Researcher: The target is NADPH-dependent F420 reductase from bacteria, possibly just one domain of it, an enzyme that moves hydride between NADPH and the cofactor F420. Target sequence: MQSWLPEARVVKTLNQVGAEIMADTSGFPVPPVQFMASNDDKAKQVVAALLTDLGFDPLDAGDLTKARLLEPFALTWINQALMQGKGRDWAFGAMSRAGQ
The binder is a 93-residue minibinder. Starting sequence: GGRVREVRKEVRDDDDVLEVSVSVRFNPDERREAAKLLYEIMSEFTERDPDEFDWGRVASMDTTIIVEEADDDDDDPDGPDLIIRLVIVVKFR

A model of the two together, with the target as the first chain:
Amino acid sequence: MQSWLPEARVVKTLNQVGAEIMADTSGFPVPPVQFMASNDDKAKQVVAALLTDLGFDPLDAGDLTKARLLEPFALTWINQALMQGKGRDWAFGAMSRAGQ
Amino acid sequence: GGRVREVRKEVRDDDDVLEVSVSVRFNPDERREAAKLLYEIMSEFTERDPDEFDWGRVASMDTTIIVEEADDDDDDPDGPDLIIRLVIVVKFR
């Protein structure tokens, strides 16, 4: 039984933007989205609070099996920023219809 | 605050991979201060001289956060301190 690291709790997140935006989210009209995947709901709550304080909109993607969804999504940002010429000064936002 | 502090920082930098790992200890009531410290660390990472960091070669950027409780102090009215380890791995083509 592993007991000296039993409280380590993994959250996969911060894979949807370039490093500049992770350091500074000011200037966006809505908070950029950050998905979180983890098997630990309390760890996700801690990370969600930190992401909110950093200026992101945290979205719970579910358990760690969902990391496989988040990895290709990170490549989508990279493709648009680096290969398709959009540049690095943008991020994904999630918009909901009013009144939902 | 005086209770939020960096407890560990590691940087590995070679031709194809940059790995940054930092651990920050804070009480849950101090998460805004912990976020500010994370901003400062990430800003130092992203403010590198463009000639020394080739953003055009970035193939992937993977970030993992590990959350741990620092103490078993059941008497802490604000709960135990947390340790957040942020690991950023940048791979270049």
């Amino acid at each position: 039984m592993q007991s000296w690291l039993p409280e380590a709790r993994v959250v996969k997140t911060l894979n949807q933007v370039g490093a500049e935006i992770m350091a500074d989210t000011s200037g966006f009209p809505v908070p950029p989205v950050q998905f979180m995947a983890s098997n630990d709901d309390k760890a996700k709550q801690v990370v969600a609070a930190l992401l909110t304080d950093l200026g992101f909109d945290p979205l719970d993607a579910g358990d760690l099996t969902k990391a496989r969804l988040l990895e290709p999504f990170a490549l989508t940002w990279i493709n648009q920023a680096l290969m398709q010429g959009k540049g690095r000064d943008w991020a994904f936002g999630a918009m909901s219809r009013a009144g939902q | 605050g005086g209770r939020v502090r960096e407890v560990r920082k590691e940087v590995r930098d070679d031709d194809d991979v940059l790995e940054v790992s930092v651990s920050v200890r804070f009480n849950p009531d101090e998460r805004r201060e912990a976020a500010k410290l994370l901003y400062e660390i990430m800003s130092e990472f992203t403010e590198r001289d463009p000639d020394e960091f080739d953003w055009g070669r970035v193939a992937s950027m993977d970030t993992t956060i590990i959350v741990e409780e620092a103490d078993d102090d059941d008497d802490d009215p604000d709960g135990p301190d947390l340790i957040i380890r942020l690991v950023i791995v940048v791979k270049f083509r």
How does this starting design sit on the target?

Modeller: Two parts of the binder do most of the work. Helix 1 lies over target helices: its R31 reaches A49 and L50 and forms a salt bridge with D53, A35 rests on D53 and L54, and Y39, M42, F45 and T46 run along A19, E20, M22 and A23. Strand 3 lines up with a target strand, where the backbones of I65 and V67 hydrogen-bond with those of V11 and R9. Their side chains cover T13, V47 and A43. Around them, D62 and E69 form salt bridges with K12 and K42, while L82 and I84 on strand 4 touch V46 and L50. All of this, structures and outcomes alike, is computed by a model, not measured in a laboratory.

Researcher: The first design carries four mutations: M42->V on helix 1, I65->M and V67->L on strand 3, and L82->W on strand 4. What happens?

Modeller: Predicted binding is essentially unchanged, so the parent stays. M65 keeps the backbone pairing with V11 and adds L14 and L50 to its contacts. L67 keeps its pairing with R9 but trades A43 for V46 and V47, and W82 still covers V46. Against that, V42 loses A23 and only brushes M22, and I84 lets go of L50. The gains and losses may simply offset each other.

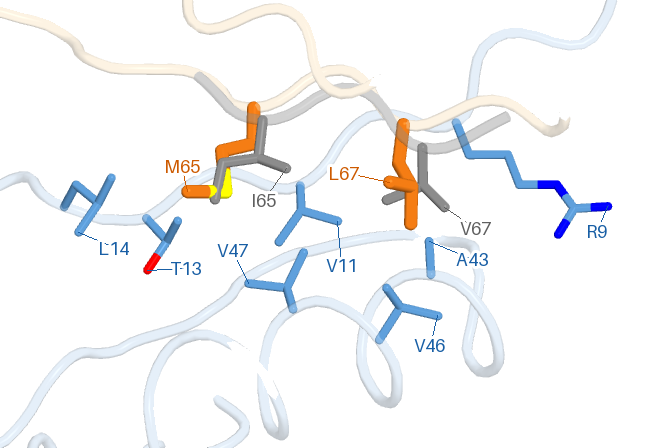
Close-up of I65->M and V67->L, with the old side chains in gray, the new ones in orange and target residues including V11, V46 and V47 in blue. Here and below, any dashes link polar atoms that lie close in one sampled model; the text counts only contacts that most of the models share.

Researcher: Now I65->K and V67->T, both on strand 3, with R93->E at the C-terminal end.

Modeller: This design is expected to hurt, and the parent stays. In the parent, I65 sits against T13 and V47, V67 against A43, and R93 just grazes M83. The model can't place the variant reliably, so its new contacts can't be read. A likely reason is that a charged K and a polar T suit this greasy strip poorly, though the three mutations aren't separated.

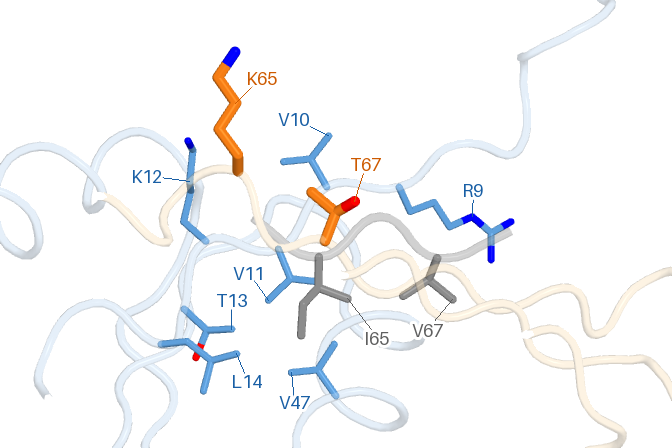
Close-up of I65->K and V67->T, laid onto the earlier design's pose, near R9, V11, T13 and V47.

Researcher: Next, S43->N on helix 1 and M61->Y at the start of strand 3.

Modeller: Predicted binding is improved, and this design becomes the parent. M61 rests on A19, whereas Y61 turns to A74 and I78. N43 merely skims A23, as S43 did, and I65 picks up L14. The broad aromatic ring probably covers the A74 and I78 patch well, but the pair was changed together, so Y61 can't take all the credit.

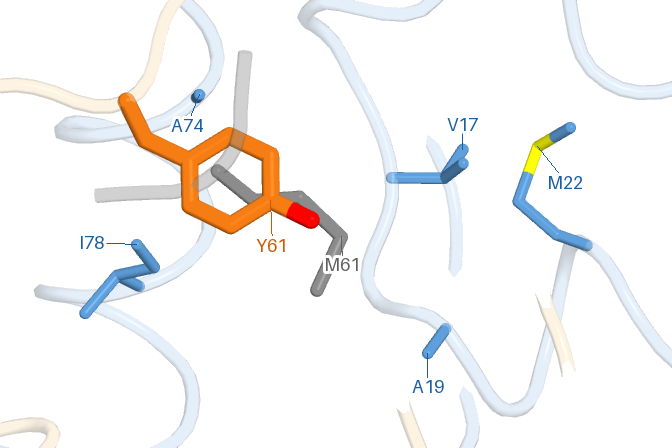
Close-up of M61->Y, with A19, A74 and I78 among the target residues drawn.

Researcher: On that parent, four mutations: I66->L and E68->G on strand 3, I84->T and L86->F on strand 4.

Modeller: Predicted binding is sharply reduced, so the parent is kept. L66 leaves A8 for V10, and G68 has only slight contact with E7 and R9. T84 no longer holds L50, although F86 gains a firmer hold on L14. M42 and V67 also lose M22 and A43. Swapping a greasy I for a smaller, polar T at 84 plausibly costs something, but the blame can't be divided.

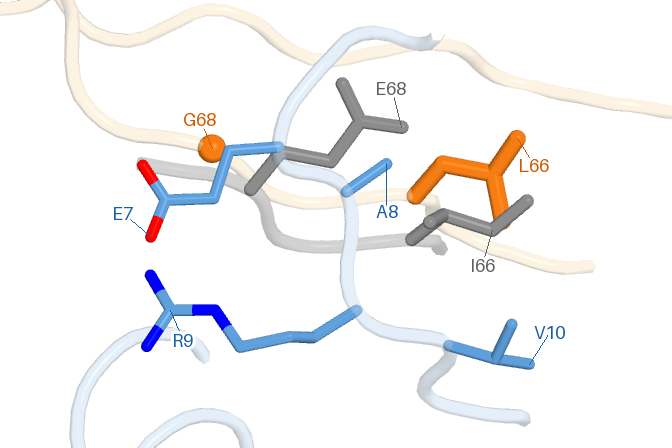
Close-up of I66->L and E68->G, with E7, A8, R9 and V10 drawn.

Researcher: What about T46->I on helix 1, G56->F in the loop after it, and Y61->A?

Modeller: It is expected to hurt badly, and the parent remains. There, T46 touches A19, G56 hardly meets M83, and Y61 covers A74 and I78. No trustworthy placement comes out for the variant. Cutting Y61 down to A removes the ring that covers that patch, which may be part of the problem, but the other two mutations remain possible causes.

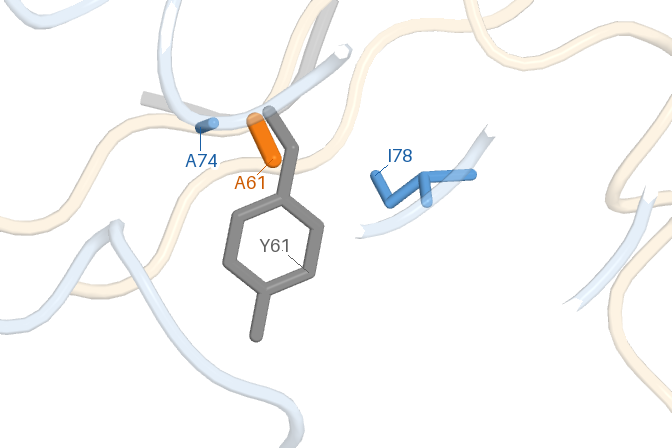
Close-up of Y61->A, beside A74 and I78.

Researcher: Consider L38->F and Y39->I on helix 1, with Y61->M and E68->Q on strand 3.

Modeller: Predicted binding is reduced, and the parent stands. Several contacts actually grow: F38 reaches L50, I39 keeps A23 and adds L54, and Q68 settles on A8. Y61, however, gives up its firm contact with A74 and I78, and M61 only grazes them and N15. Losing the aromatic ring is a plausible cost, though not one this set isolates.

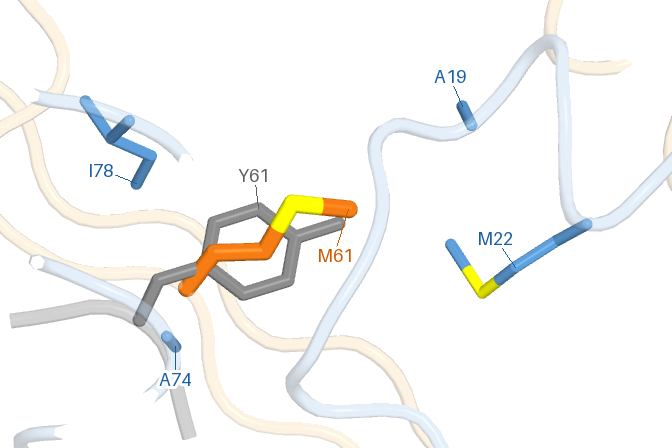
Close-up of Y61->M, with A19, M22, A74 and I78 drawn.

Researcher: Two mutations now: V67->E in strand 3 and R93->S at the C-terminal end.

Modeller: Predicted binding falls a long way, and the parent is unchanged. V67 pairs with the backbone of R9 and lies against A43 and V46, while R93 has no lasting contact to lose. The variant's pose is too uncertain to interpret. Suspicion falls on E67, since a negative charge is a poor match for A43 and V46, but the two mutations were made together.

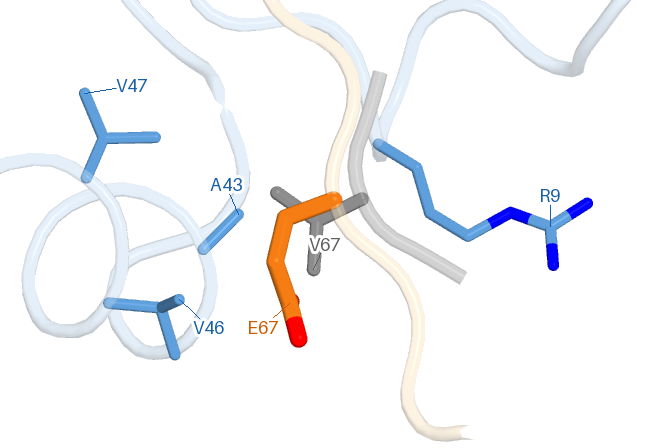
Close-up of V67->E, with R9, A43, V46 and V47 drawn.

Researcher: Then R31->A and Y39->L on helix 1, plus D62->E on strand 3.

Modeller: This is expected to hurt severely, so the parent is retained. R31 normally lies on A49 and L50 and forms a salt bridge with D53; A31 has little more than a glancing touch on L50 and D53. L39 swaps A23 for M22 and L54, and E62 stays against E71, a like charge, just as D62 did. N43 gains A19, while L82 loses V46. The missing salt bridge is a reasonable suspect, not a proven one.

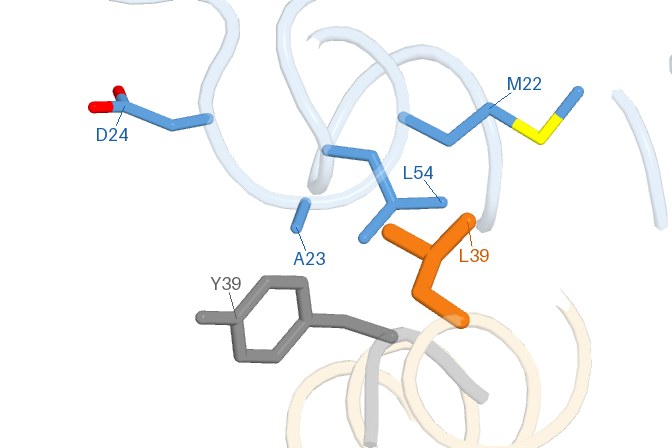
Close-up of Y39->L, with M22, A23, D24 and L54 drawn.

Researcher: R31->M, still on helix 1, together with R93->Y.

Modeller: Predicted binding is reduced, and the parent holds. M31 keeps its contact with A49 and L50 but can't form the salt bridge with D53. Position 93 has no steady contact with either residue. M42 and I84 also lose M22 and L50. The result fits a role for the positive charge at 31, beyond simple greasy contact.

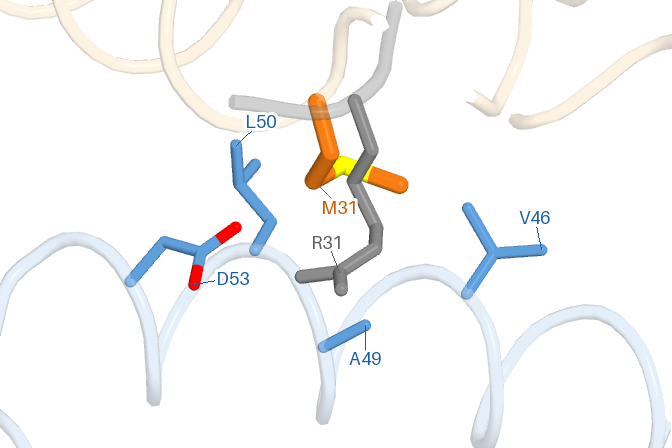
Close-up of R31->M, with V46, A49, L50 and D53 drawn.

Researcher: A35->E on helix 1 and I65->F on strand 3?

Modeller: Predicted binding is far lower, and the parent stays put. A35 rests on L54, and I65 covers T13, L14 and V47 while pairing with V11. The model has no reliable arrangement for the variant. E35 would set a negative charge beside L54 and near D53, which is a likely handicap, yet the bulkier F65 could matter as much.

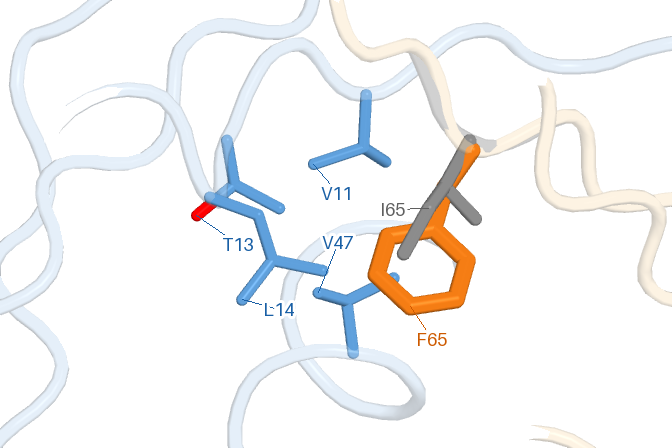
Close-up of I65->F, with V11, T13, L14 and V47 drawn.

Researcher: And R31->A paired with V67->I on strand 3?

Modeller: Again the predicted loss is large, and the parent is kept. R31 brings the salt bridge to D53, and V67 brings the pairing with R9 and contact with A43 and V46. The variant can't be placed with confidence. Removing R31's charge may explain much of it, as I67 is still greasy, but this pair leaves the effect of V67->I unresolved.

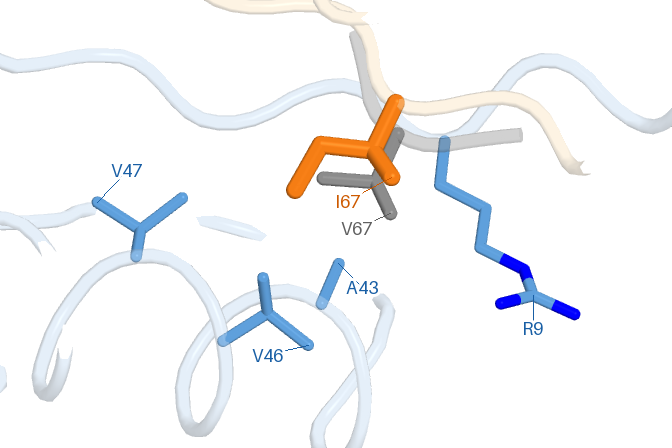
Close-up of V67->I, with R9, A43, V46 and V47 drawn.

Researcher: Here are E69->P at the end of strand 3 and L86->V on strand 4.

Modeller: Predicted binding is reduced, with no change of parent. Neither E69 nor P69 holds a steady contact in these two models. L86 has a slight touch on L14 that V86 gives up, and V67 loses V46. Those small changes don't fully explain the result. P can't supply a backbone NH for strand pairing, so a disturbed strand is possible.

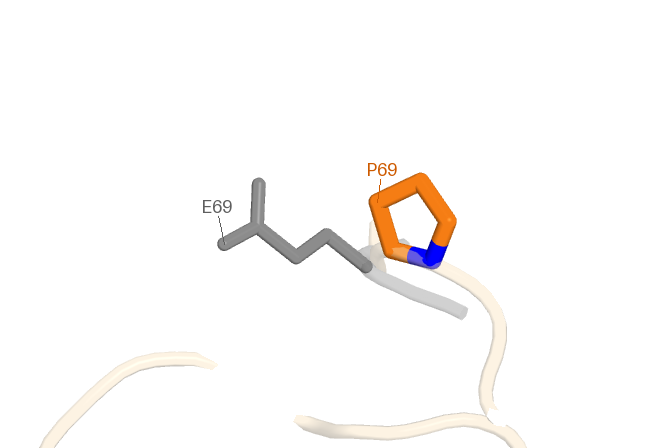
Close-up of E69->P, where no target residue is close enough to be drawn.

Researcher: Four at once: A35->W on helix 1, D62->R and E68->Y on strand 3, and R93->F.

Modeller: This design is expected to hurt, and the parent carries on. On paper it gains: W35 keeps L54 and adds L14, R62 forms a salt bridge with E71, Y39 reaches A19, and T64 lies closer to K12. But M42, I65 and V67 lose M22, V47 and A43. Y68 touches A8 no better than E68 did, and position 93 stays idle. Bulky W35 may push neighbours out of place, though the contacts can't confirm it.

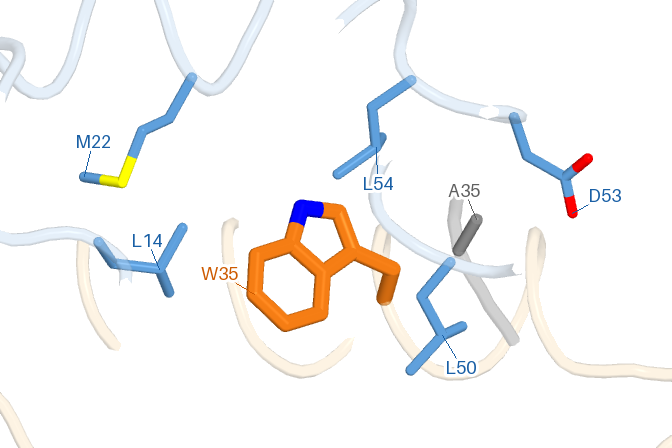
Close-up of A35->W, with L14, L50, D53 and L54 among the target residues drawn.

Researcher: Another set of four: F26->Y on strand 2, and Y39->A, R48->A and P50->R along helix 1.

Modeller: Predicted binding is improved, and this design is the new parent. A39 keeps A23 and adds M22. Nearby, N43 now lies against A19 and E20, and its side chain hydrogen-bonds to the backbone of E20. M42 loses M22. Y26 makes only a slight touch, on V46 instead of L50; position 48 makes no steady contact, and R50 sits near R88, a like charge. The smaller A39 may let the helix settle closer, but the four mutations share the credit.

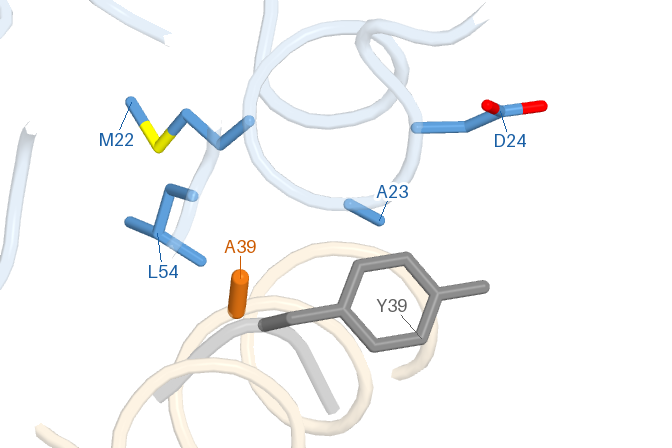
Close-up of Y39->A, with M22, A23, D24 and L54 drawn.

Researcher: From this parent, R50->P on helix 1, with Y61->F and T64->S on strand 3.

Modeller: Predicted binding is unchanged, more or less, so the parent remains. F61 covers A74 and I78 just as Y61 does. S64 loses the hydrogen bond to K12, and N43 loses A19 and E20, but D62 gains a salt bridge with K12, M42 regains M22 and T46 touches A19. The shared aromatic ring probably explains why position 61 tolerates the swap.

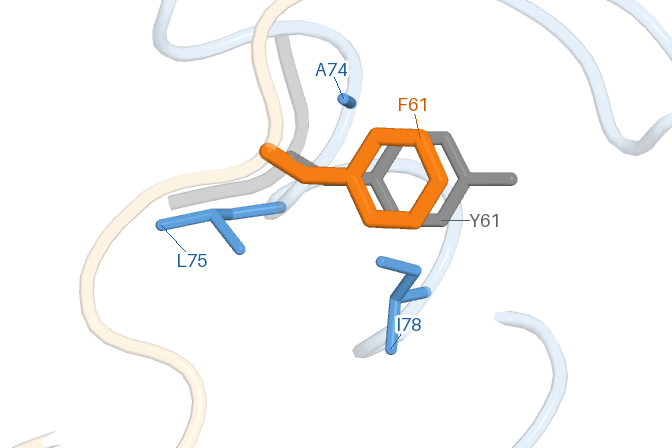
Close-up of Y61->F, with A74, L75 and I78 drawn.

Researcher: Next come D14->S and W55->Y, both in loops, with T64->S and I65->V on strand 3.

Modeller: Predicted binding is reduced, and the parent stays. W55 lies on I78 and L82, while Y55 keeps only L82. S64 loses its hydrogen bond to K12, V65 retains T13 and V47 but not L14, and T63 loses its side-chain hydrogen bond to the backbone of L14. Position 14 is out of reach of the target. The smaller ring at 55 may cover less surface, though any of these losses could contribute.

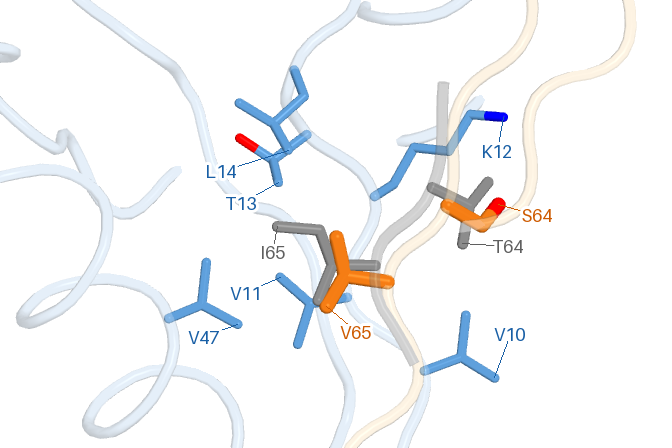
Close-up of I65->V and T64->S, with K12, T13, L14 and V47 among the target residues drawn.

Researcher: D62->E on strand 3 and L82->I on strand 4?

Modeller: There is no real change in predicted binding, and the parent is kept. E62 still sits against E71 despite the like charge. I82 has a weaker touch on V46 than L82, while T46 gains A19. Both swaps preserve the character of the side chain, which probably explains the small effect.

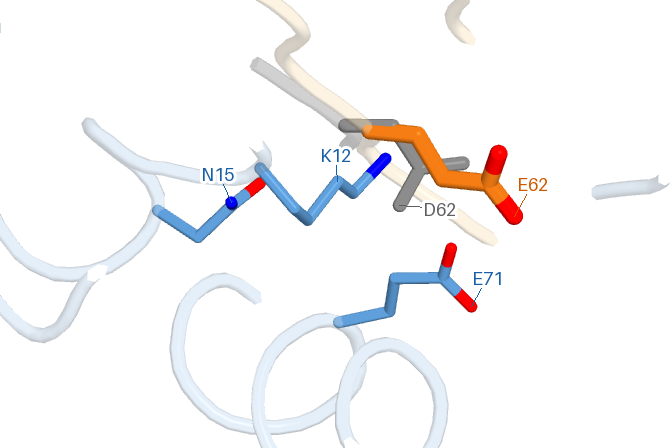
Close-up of D62->E, with K12, N15 and E71 drawn.

Researcher: G56->R in the loop, with T64->S again?

Modeller: Predicted binding comes out about level, so the parent doesn't change. R56 rests on M83, which G56 hardly reaches, and T46 gains A19. S64 gives up the hydrogen bond to K12, but D62 forms a salt bridge with that same K12. T63 loses its side-chain bond to the backbone of L14. The new K12 salt bridge may make up for the lost hydrogen bond.

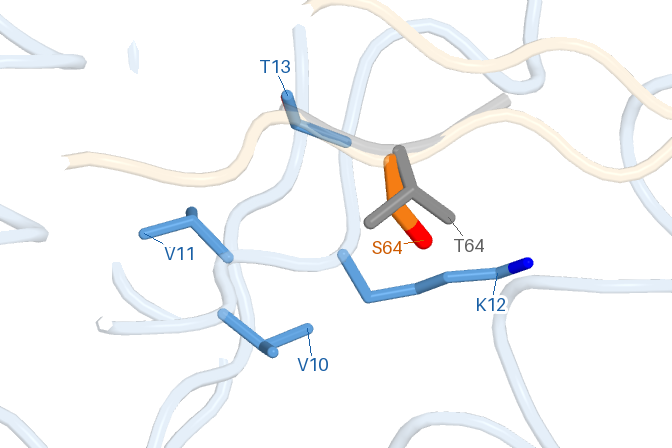
Close-up of T64->S, with V10, V11, K12 and T13 drawn.

Researcher: Three trims or swaps among greasy residues: A59->V and I65->V on strand 3, and I84->V on strand 4.

Modeller: Predicted binding is improved, and this design becomes the parent. V65 keeps its pairing with V11 and its hold on T13 and V47, losing only L14. V84 still covers L50, and V59 just grazes L75, as A59 did. Meanwhile D62 forms a salt bridge with K12, and T63 gains a hydrogen bond to N15. Slimmer side chains may let the strand fit better, but no single mutation is isolated.

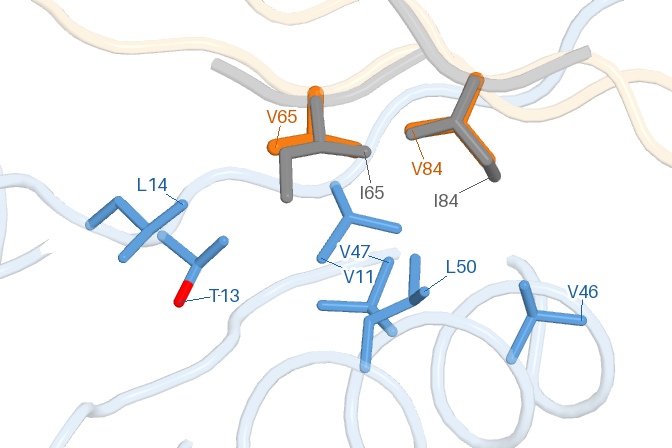
Close-up of I65->V and I84->V, with V11, T13, V47 and L50 among the target residues drawn.

Researcher: So which design is the best overall, and what does it carry?

Modeller: That latest parent, predicted to bind far better than the starting design. It carries F26->Y, Y39->A, S43->N, R48->A, P50->R, A59->V, M61->Y, I65->V and I84->V. Final sequence: GGRVREVRKEVRDDDDVLEVSVSVRYNPDERREAAKLLAEIMNEFTEADRDEFDWGRVVSYDTTVIVEEADDDDDDPDGPDLIVRLVIVVKFR

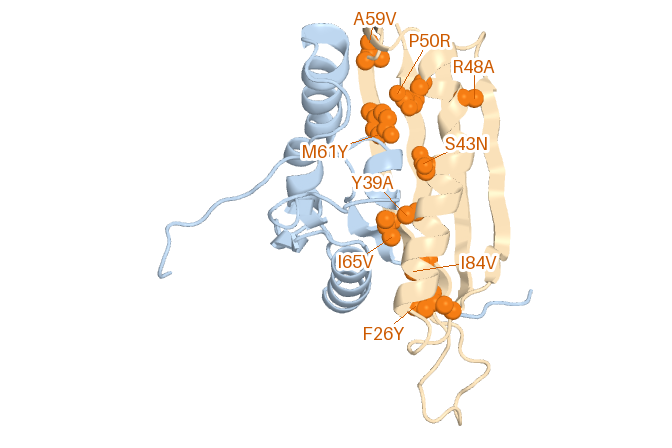
The whole final complex, with the target in pale blue, the binder in pale orange and the side chains that differ from the start as orange spheres.

Researcher: What does this target want from a binder?

Modeller: The predictions favor a strand that pairs with R9 and V11 and shows the target modest, greasy side chains. At 65, V appears in the best design and M is tolerated, while the designs with K or F do worse. At 67, V is the safe choice: L is tolerated in company, T and E appear only in losing designs, and I remains unresolved because it came with R31->A. At 84, V or I keeps L50 covered; the design with T loses it.

At 61, an aromatic residue suits A74 and I78. Y is in the best design and F holds level, whereas the sets with A or M fare worse. W55 also covers I78, and its one replacement, Y, came in a weaker design.

On helix 1, the predictions favor keeping R31 for A49, L50 and D53: every design without it is weaker, though always with another mutation present. Small A at 35 and 39 suits the space near L54, M22 and A23. E or W at 35, and I or L at 39, occur only in losing sets. N43 adds a polar contact with E20.

Near K12, an acid at 62 makes sense, and E can stand in for D. T64 can become S without a clear cost in two of three sets. Above all, avoid placing charge against the greasy strip, removing R31, or crowding the helix. Since most mutations came in groups, these remain predicted preferences, not settled rules.